Designing a nanobody against a helix-turn-helix domain-containing protein

The target is a helix-turn-helix domain-containing protein, or possibly one domain of it: MEKYLTSNSVCEMFHISKRTLNRWQEKTPWGVPFPAPAFGSDGGTMKRYLTTEVIAWEEKCQVSEPVKKAI

The starting binder is a 122-residue nanobody: EVQVVESGGGLVQPGGSLRLSCAASGFSSGSTVMGMGWYRQAPGNQHERVAIIMFIGTTNYPDSVKGRFTISRDNAKNTGYLQMNSLKSEDTAVYYCATEILDDDDTLYEYWGQGTQVTVSS

Co-folded model of the target and the binder:
């Protein structure tokens, strides 16, 4: 896995839309915020996410309670 | 209606192998199966998670099964698998598949199957 991920790569990886990825900057359904881009911004340099931070986020989600559970 | 169905359980001798399957269906278009986990429960015990596979393909196992159990998933079929090798009598339990499904309004739901019995006995 590369050192950095683009927004497109993150969306493909998690099977989400860019709209959902934008919402995840504030809050995710696991209650663990998605990491901020290492650099880049909306309307500026293309956003890049550190792969190690995304993996760490995923590991935290493994142990977190989901925000909502089905029966 | 969402359904999660396990299969592949049975009776096996110590040292043997089994492959469990977990099929998820009935979720709405726009929903995504984000995670799959396998849990087991023996009589008198609480549920123990024995494997989880997350959406980027990272996995986690407790020491009790590490090196013997392997979780995998086929996203095209919304099916997960648990390969269990070198089975021991201590592995005897009902095995449950649990799925995390993200719907199109960014809500995460957890669905469980009904369980499949695995018995490891001479």
């Amino acid at each position: 896995m590369e050192k950095y991920l683009t927004s497109n790569s993150v969306c493909e990886m998690f099977h989400i839309s860019k709209r959902t990825l934008n919402r995840w900057q504030e809050k995710t359904p696991w209650g663990v915020p998605f990491p901020a881009p290492a650099f880049g911004s909306d309307g500026g340099t293309m956003k890049r996410y550190l792969t190690t931070e995304v993996i760490a986020w995923e590991e935290k989600c493994q142990v977190s309670e989901p925000v909502k559970k089905a029966i | 209606e969402v359904q999660v169905v396990e299969s592949g359980g049975g009776l096996v001798q110590p040292g043997g192998s089994l492959r469990l399957s977990c099929a998820a269906s009935g979720f709405s278009s726009g929903s995504t199966v984000m995670g799959m986990g396998w849990y087991r429960q023996a009589p008198g015990n609480q549920h123990e998670r024995v494997a989880i596979i997350m959406f980027i393909g990272t996995t986690n196992y407790p020491d009790s099964v590490k090196g013997r159990f392997t979780i995998s998933r086929d996203n095209a079929k919304n099916t997960g698998y648990l390969q269990m090798n070198s089975l021991k009598s201590e592995d005897t339990a009902v095995y449950y598949c649990a799925t995390e499904i993200l719907d199109d309004d960014d809500t995460l739901y957890e669905y469980w199957g009904q369980g499949t019995q695995v018995t490891v006995s001479s």

Numbering runs sequentially along each chain, without an antibody scheme. All structures and outcomes here are computed, and none has been confirmed by experiment.

The binder's CDR2 loop lies against the target's helical residues M13, F14, E58 and Q62, forming hydrogen bonds to E58. In CDR1, T32 touches target H15, and M34 rests against target F14 and W30. In CDR3, E100 hydrogen-bonds to target W30, D106 pairs with target R23, and L108 covers target P29, W30 and P66. Each round makes a replacement in the parent, the best binder so far.

1. Problem: Is the E100D variant predicted to bind more tightly than the starting design? Solution: No, about as tightly, so the parent stays. The shorter aspartate in CDR3 loses the hydrogen bond to target W30, suggesting that glutamate gains little overall from that bond.

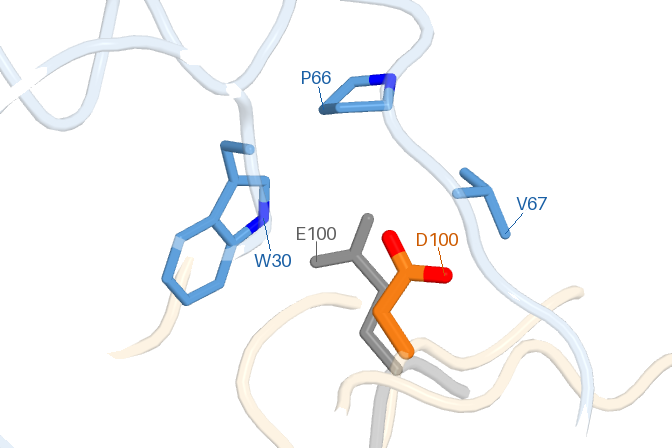
E100D beside target W30, P66 and V67, with the old side chain gray, the new one orange and target residues blue. These views use one predicted model apiece and draw its polar contacts as dashes; the description keeps to bonds found in a majority of the models.

2. Problem: With E100Q, would you expect a stronger or weaker binder? Solution: Stronger, by prediction, and this becomes the parent. Glutamine keeps glutamate's length and its hydrogen bond to target W30 but drops the charge. A neutral amide may sit more comfortably than either acid beside this largely nonpolar ring.

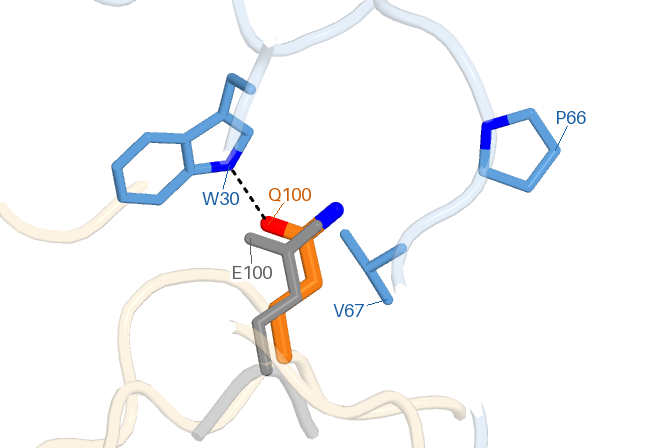
E100Q beside target W30, P66 and V67.

3. Problem: Going by predicted binding, would I regret ordering M34L? Solution: Probably; it gets worse, so M34 stays. This CDR1 methionine lies against target F14 and W30, whereas the leucine variant has no reliable pose. A flexible, unbranched chain may fit these rings better.

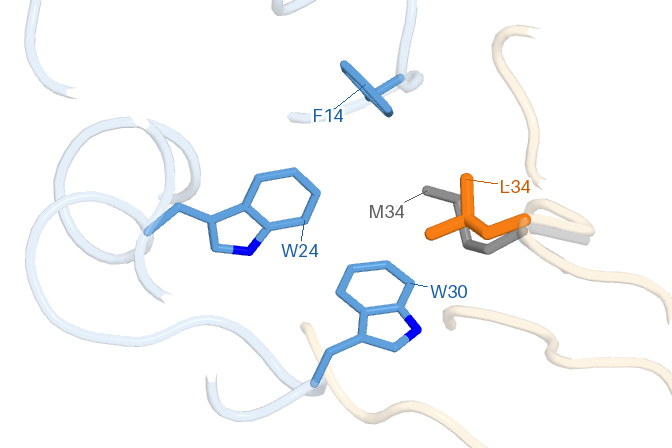
M34L with target F14, W24 and W30.

4. Problem: Does M54R tighten modelled binding relative to the parent? Solution: No, it loosens it greatly and is dropped. In CDR2, methionine contacts target W30, E58 and Q62. Arginine might seem a natural partner for that glutamate, but the variant cannot be placed with confidence. The site may need nonpolar packing more than charge.

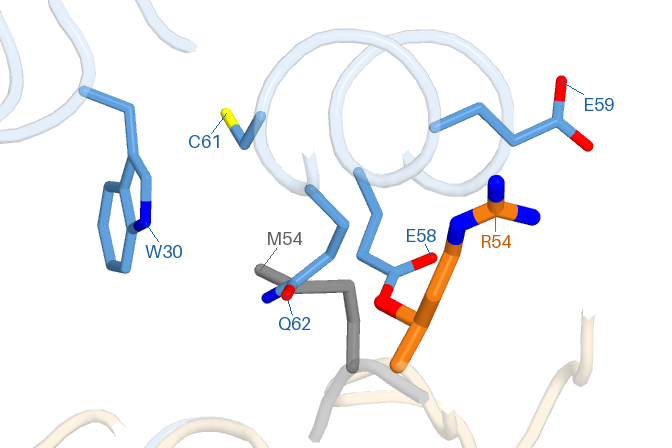
M54R with target W30, E58 and Q62.

5. Problem: Would you expect I56V to strengthen or weaken binding? Solution: The prediction is weaker, so I56 stays. This CDR2 isoleucine reaches target M13, F14, V54, I55 and E58. Valine, one carbon smaller, loses target V54 and I55, probably leaving the hydrophobic patch underfilled. CDR3 also loses contacts with target K69 and A70.

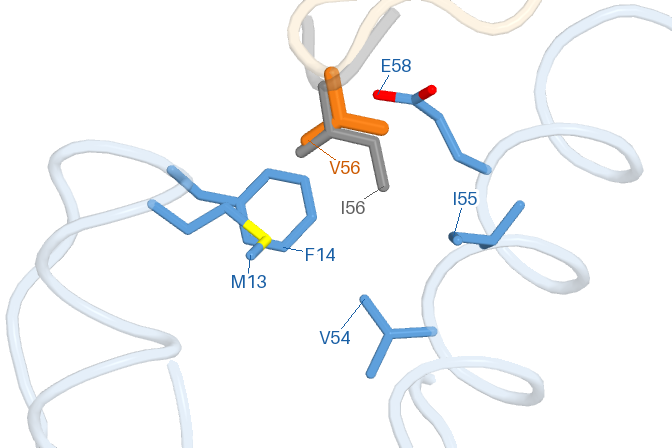
I56V with target M13, F14, V54, I55 and E58.

6. Problem: Is T58I an order I'd regret? Solution: Probably; computed binding worsens, and T58 stays. This CDR2 threonine hydrogen-bonds to target E58 and Q62 through both side chain and backbone. Isoleucine yields no dependable pose, plausibly because it lacks the hydroxyl that serves this polar network.

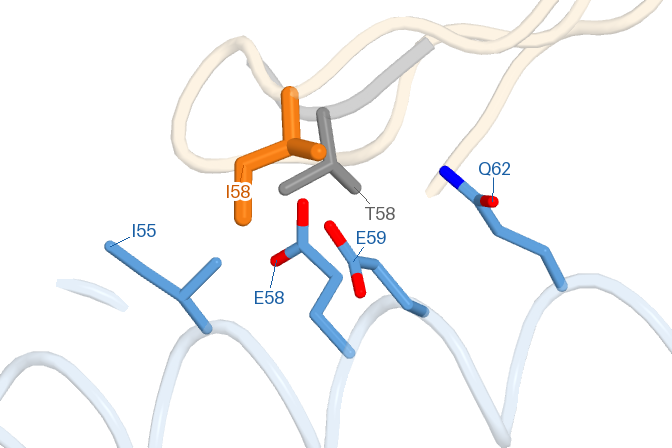
T58I with target I55, E58, E59 and Q62.

7. Problem: Is the D106N variant predicted to bind more tightly than the parent? Solution: Yes, and it becomes the new parent. Asparagine keeps this CDR3 position's hydrogen bond to target W24 and its contact with target P29, while binder D105 takes over the salt bridge to target R23. That division of labor may outweigh the loss of binder L102's contact with target W24 and binder E110's salt bridge to target K69.

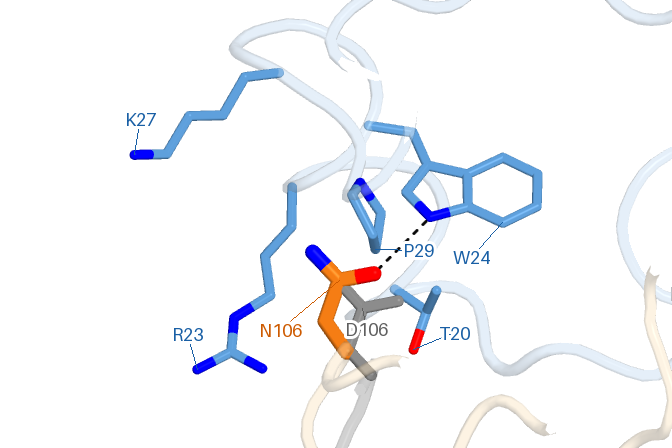
D106N with target R23, W24 and P29.

8. Problem: Would I56L make a stronger or weaker binder? Solution: Weaker in the model, so it is set aside. Leucine keeps the backbone hydrogen bond to target E58 but loses target F14 and I55, suggesting that branching matters as well as size. Contacts elsewhere come and go, with binder D105's salt bridge among the losses.

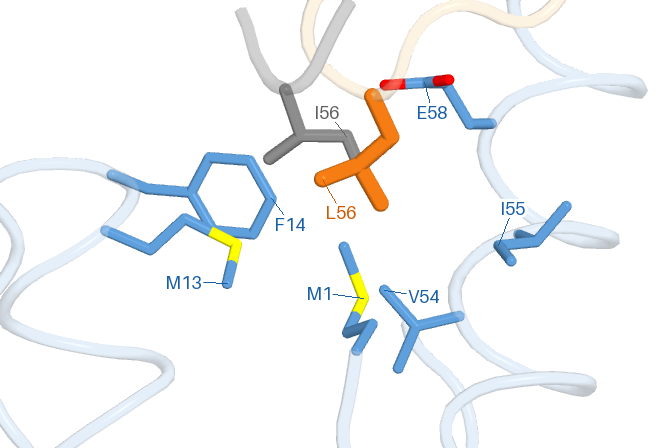
I56L with target M13, F14, I55 and E58.

9. Problem: Would I regret choosing Y109N? Solution: Probably; predicted binding drops, so Y109 remains. The CDR3 tyrosine leans against target K69, perhaps using its ring to cover the lysine's carbon chain, while asparagine finds no lasting partner. Binder T59 and D105 also lose their bonds to target Q62 and R23, respectively.

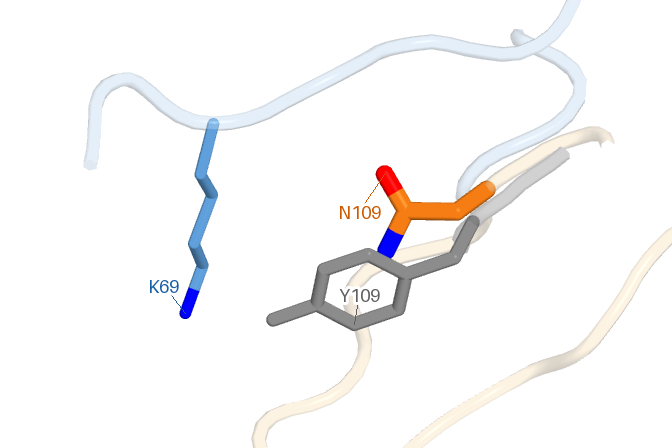
Y109N with target K69.

10. Problem: Does F55K give tighter computed binding than the parent? Solution: Yes, and it is carried forward. Lysine gives up this CDR2 position's contact with target M13 but retains target F14, H15 and the backbone hydrogen bond to target E58. The contacts do not explain the gain, though a positive charge near that glutamate may help.

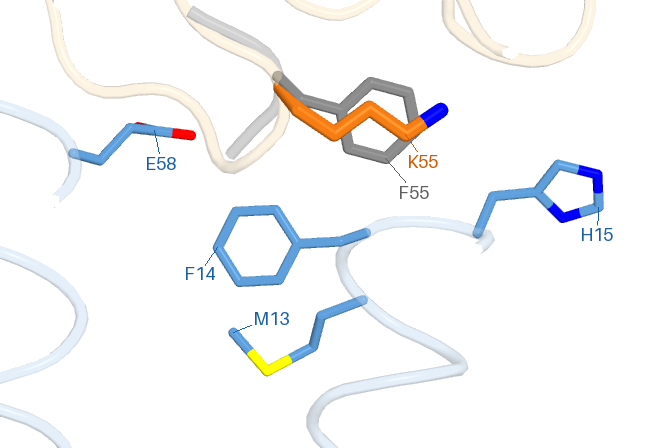
F55K with target M13, F14, H15 and E58.

11. Problem: With I56Y, would you call the binder stronger or weaker? Solution: Weaker, as modelled, and isoleucine stays. Tyrosine still touches target M13, F14 and I55. It keeps the backbone bond to target E58 but no longer nestles against that residue, which gains a backbone bond from binder G57. The larger ring may fit the patch less well.

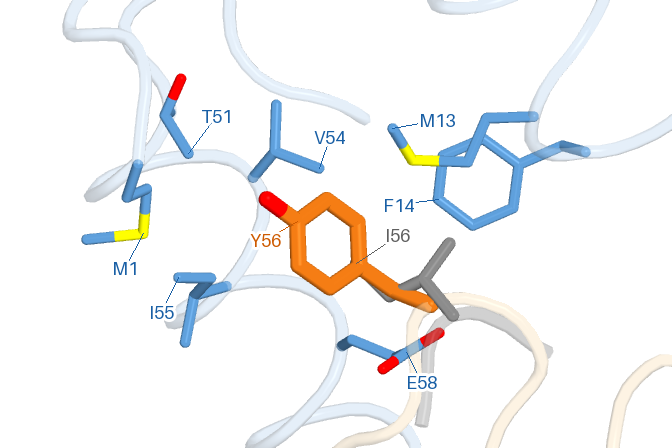
I56Y with target M13, F14, I55 and E58.

12. Problem: Is S29T a replacement I'd regret ordering? Solution: Not really; predicted binding is about the same, and the parent stands. Neither serine nor threonine at this CDR1 position holds a steady target contact. A salt bridge appears between binder D105 and target R19 without evident benefit.

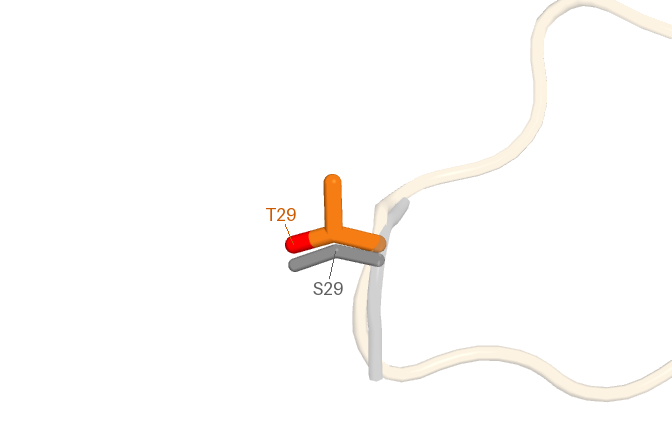
S29T, with no target residue near enough to draw.

13. Problem: Is the L108F variant expected to bind more tightly than the parent? Solution: No, less tightly, so L108 stays. Phenylalanine in CDR3 keeps target P29 and P66 but trades target W30 for V67 and K68, apparently a poor exchange. Binder T32 also loses its hydrogen bond to the backbone of target H15.

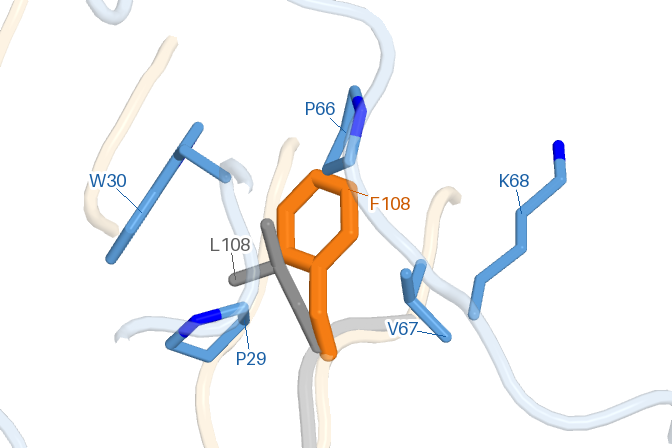
L108F with target P29, W30, P66, V67 and K68.

14. Problem: Would L108I give a stronger or weaker binder? Solution: Neither; the prediction is comparable, and leucine is retained. Isoleucine covers the same target residues, P29, W30 and P66, which suggests that an aliphatic chain of this size suffices with either branching pattern.

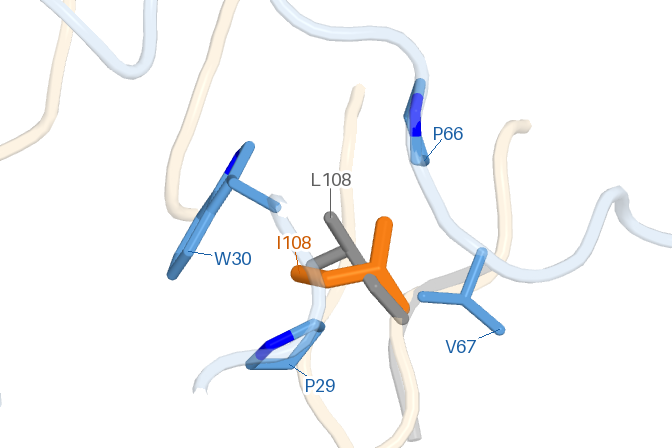
L108I with target P29, W30 and P66.

15. Problem: Would I regret ordering K55Y? Solution: Probably; modelled binding gets far worse, so K55 stays. Tyrosine keeps lysine's contacts and adds target M13, much as the original phenylalanine does. The contacts cannot account for so large a drop, although losing the charge may contribute.

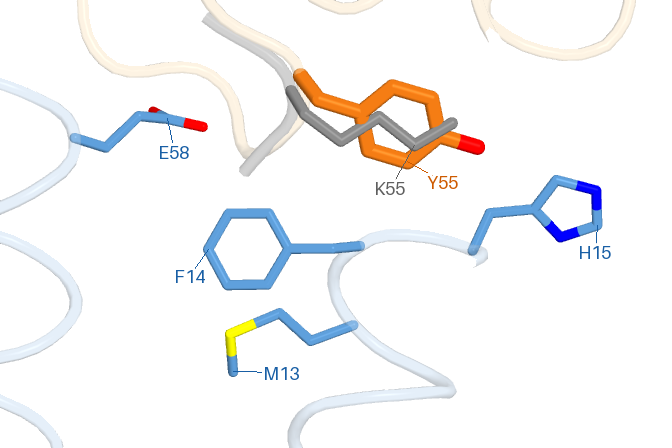
K55Y with target M13, F14, H15 and E58.

16. Problem: Does D105E tighten predicted binding? Solution: No, it is about as tight, and the parent is kept. The longer CDR3 acid preserves the salt bridge and backbone hydrogen bond to target R23 and adds a salt bridge to target R19. Competition from water and greater flexibility may offset the extra pairing.

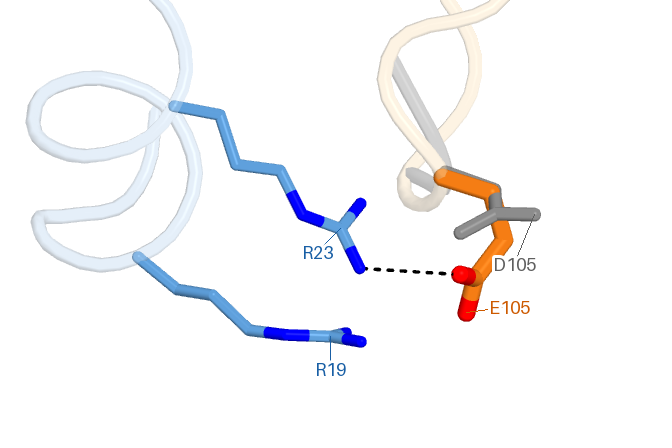
D105E with target R19 and R23.

17. Problem: Would you expect K55L to bind more strongly or more weakly? Solution: More weakly, by computation, so lysine remains. Leucine holds target F14 and the backbone bond to target E58 but loses target H15. Binder T32 also loses its bond to that histidine, and binder M34 parts from target W24. Lysine's reach and charge may both matter.

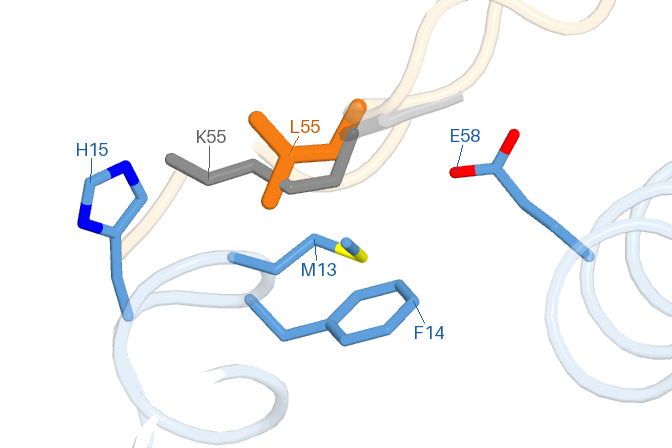
K55L with target F14, H15 and E58.

18. Problem: Is G57D something I'd regret ordering? Solution: Not really; expected binding is essentially unchanged, and G57 stays. Glycine and aspartate alike only graze target E58 from this CDR2 position, which may be why the added charge matters little.

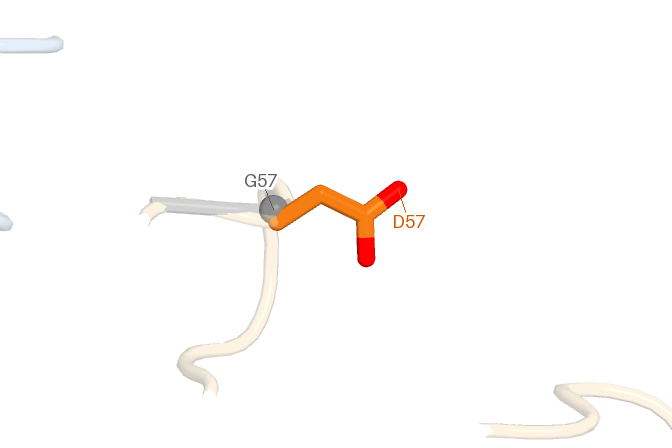
G57D, with no target residue close enough to show.

The best design carries F55K, E100Q and D106N. It is predicted to bind far better than the starting design, with moderate confidence in the modelled interface.

Its sequence is: EVQVVESGGGLVQPGGSLRLSCAASGFSSGSTVMGMGWYRQAPGNQHERVAIIMKIGTTNYPDSVKGRFTISRDNAKNTGYLQMNSLKSEDTAVYYCATQILDDDNTLYEYWGQGTQVTVSS

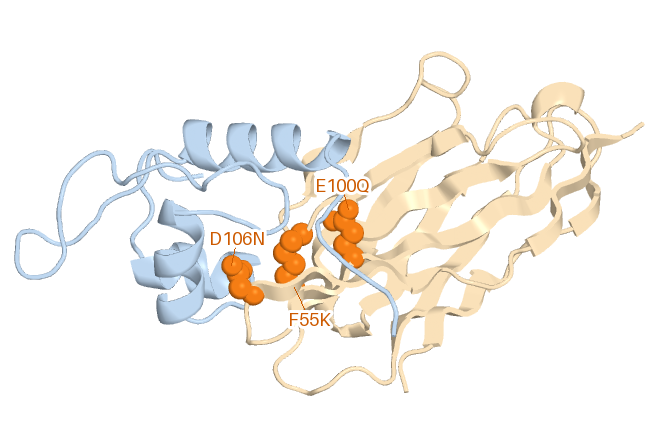
The whole final complex, with the target pale blue, the binder pale orange and the side chains changed from the start as orange spheres.

Against this target, the predictions favor a CDR2 that hydrogen-bonds to target E58 and Q62 through its backbone and the T58 hydroxyl, with isoleucine at 56 filling the patch around target M13, F14 and I55. At binder position 55, they prefer lysine to aromatic residues or leucine. Flexible methionines at binder positions 34 and 54 and a medium aliphatic chain at 108 surround target W30. In CDR3, the predictions favor neutral amides at 100 and 106 facing target W30 and W24, either acid at 105 for target R23, and tyrosine at 109 against target K69.

They argue most strongly against arginine at binder position 54 and tyrosine at 55. They also discourage leucine at 34, reshaping 56, isoleucine at 58, phenylalanine at 108 and asparagine at 109.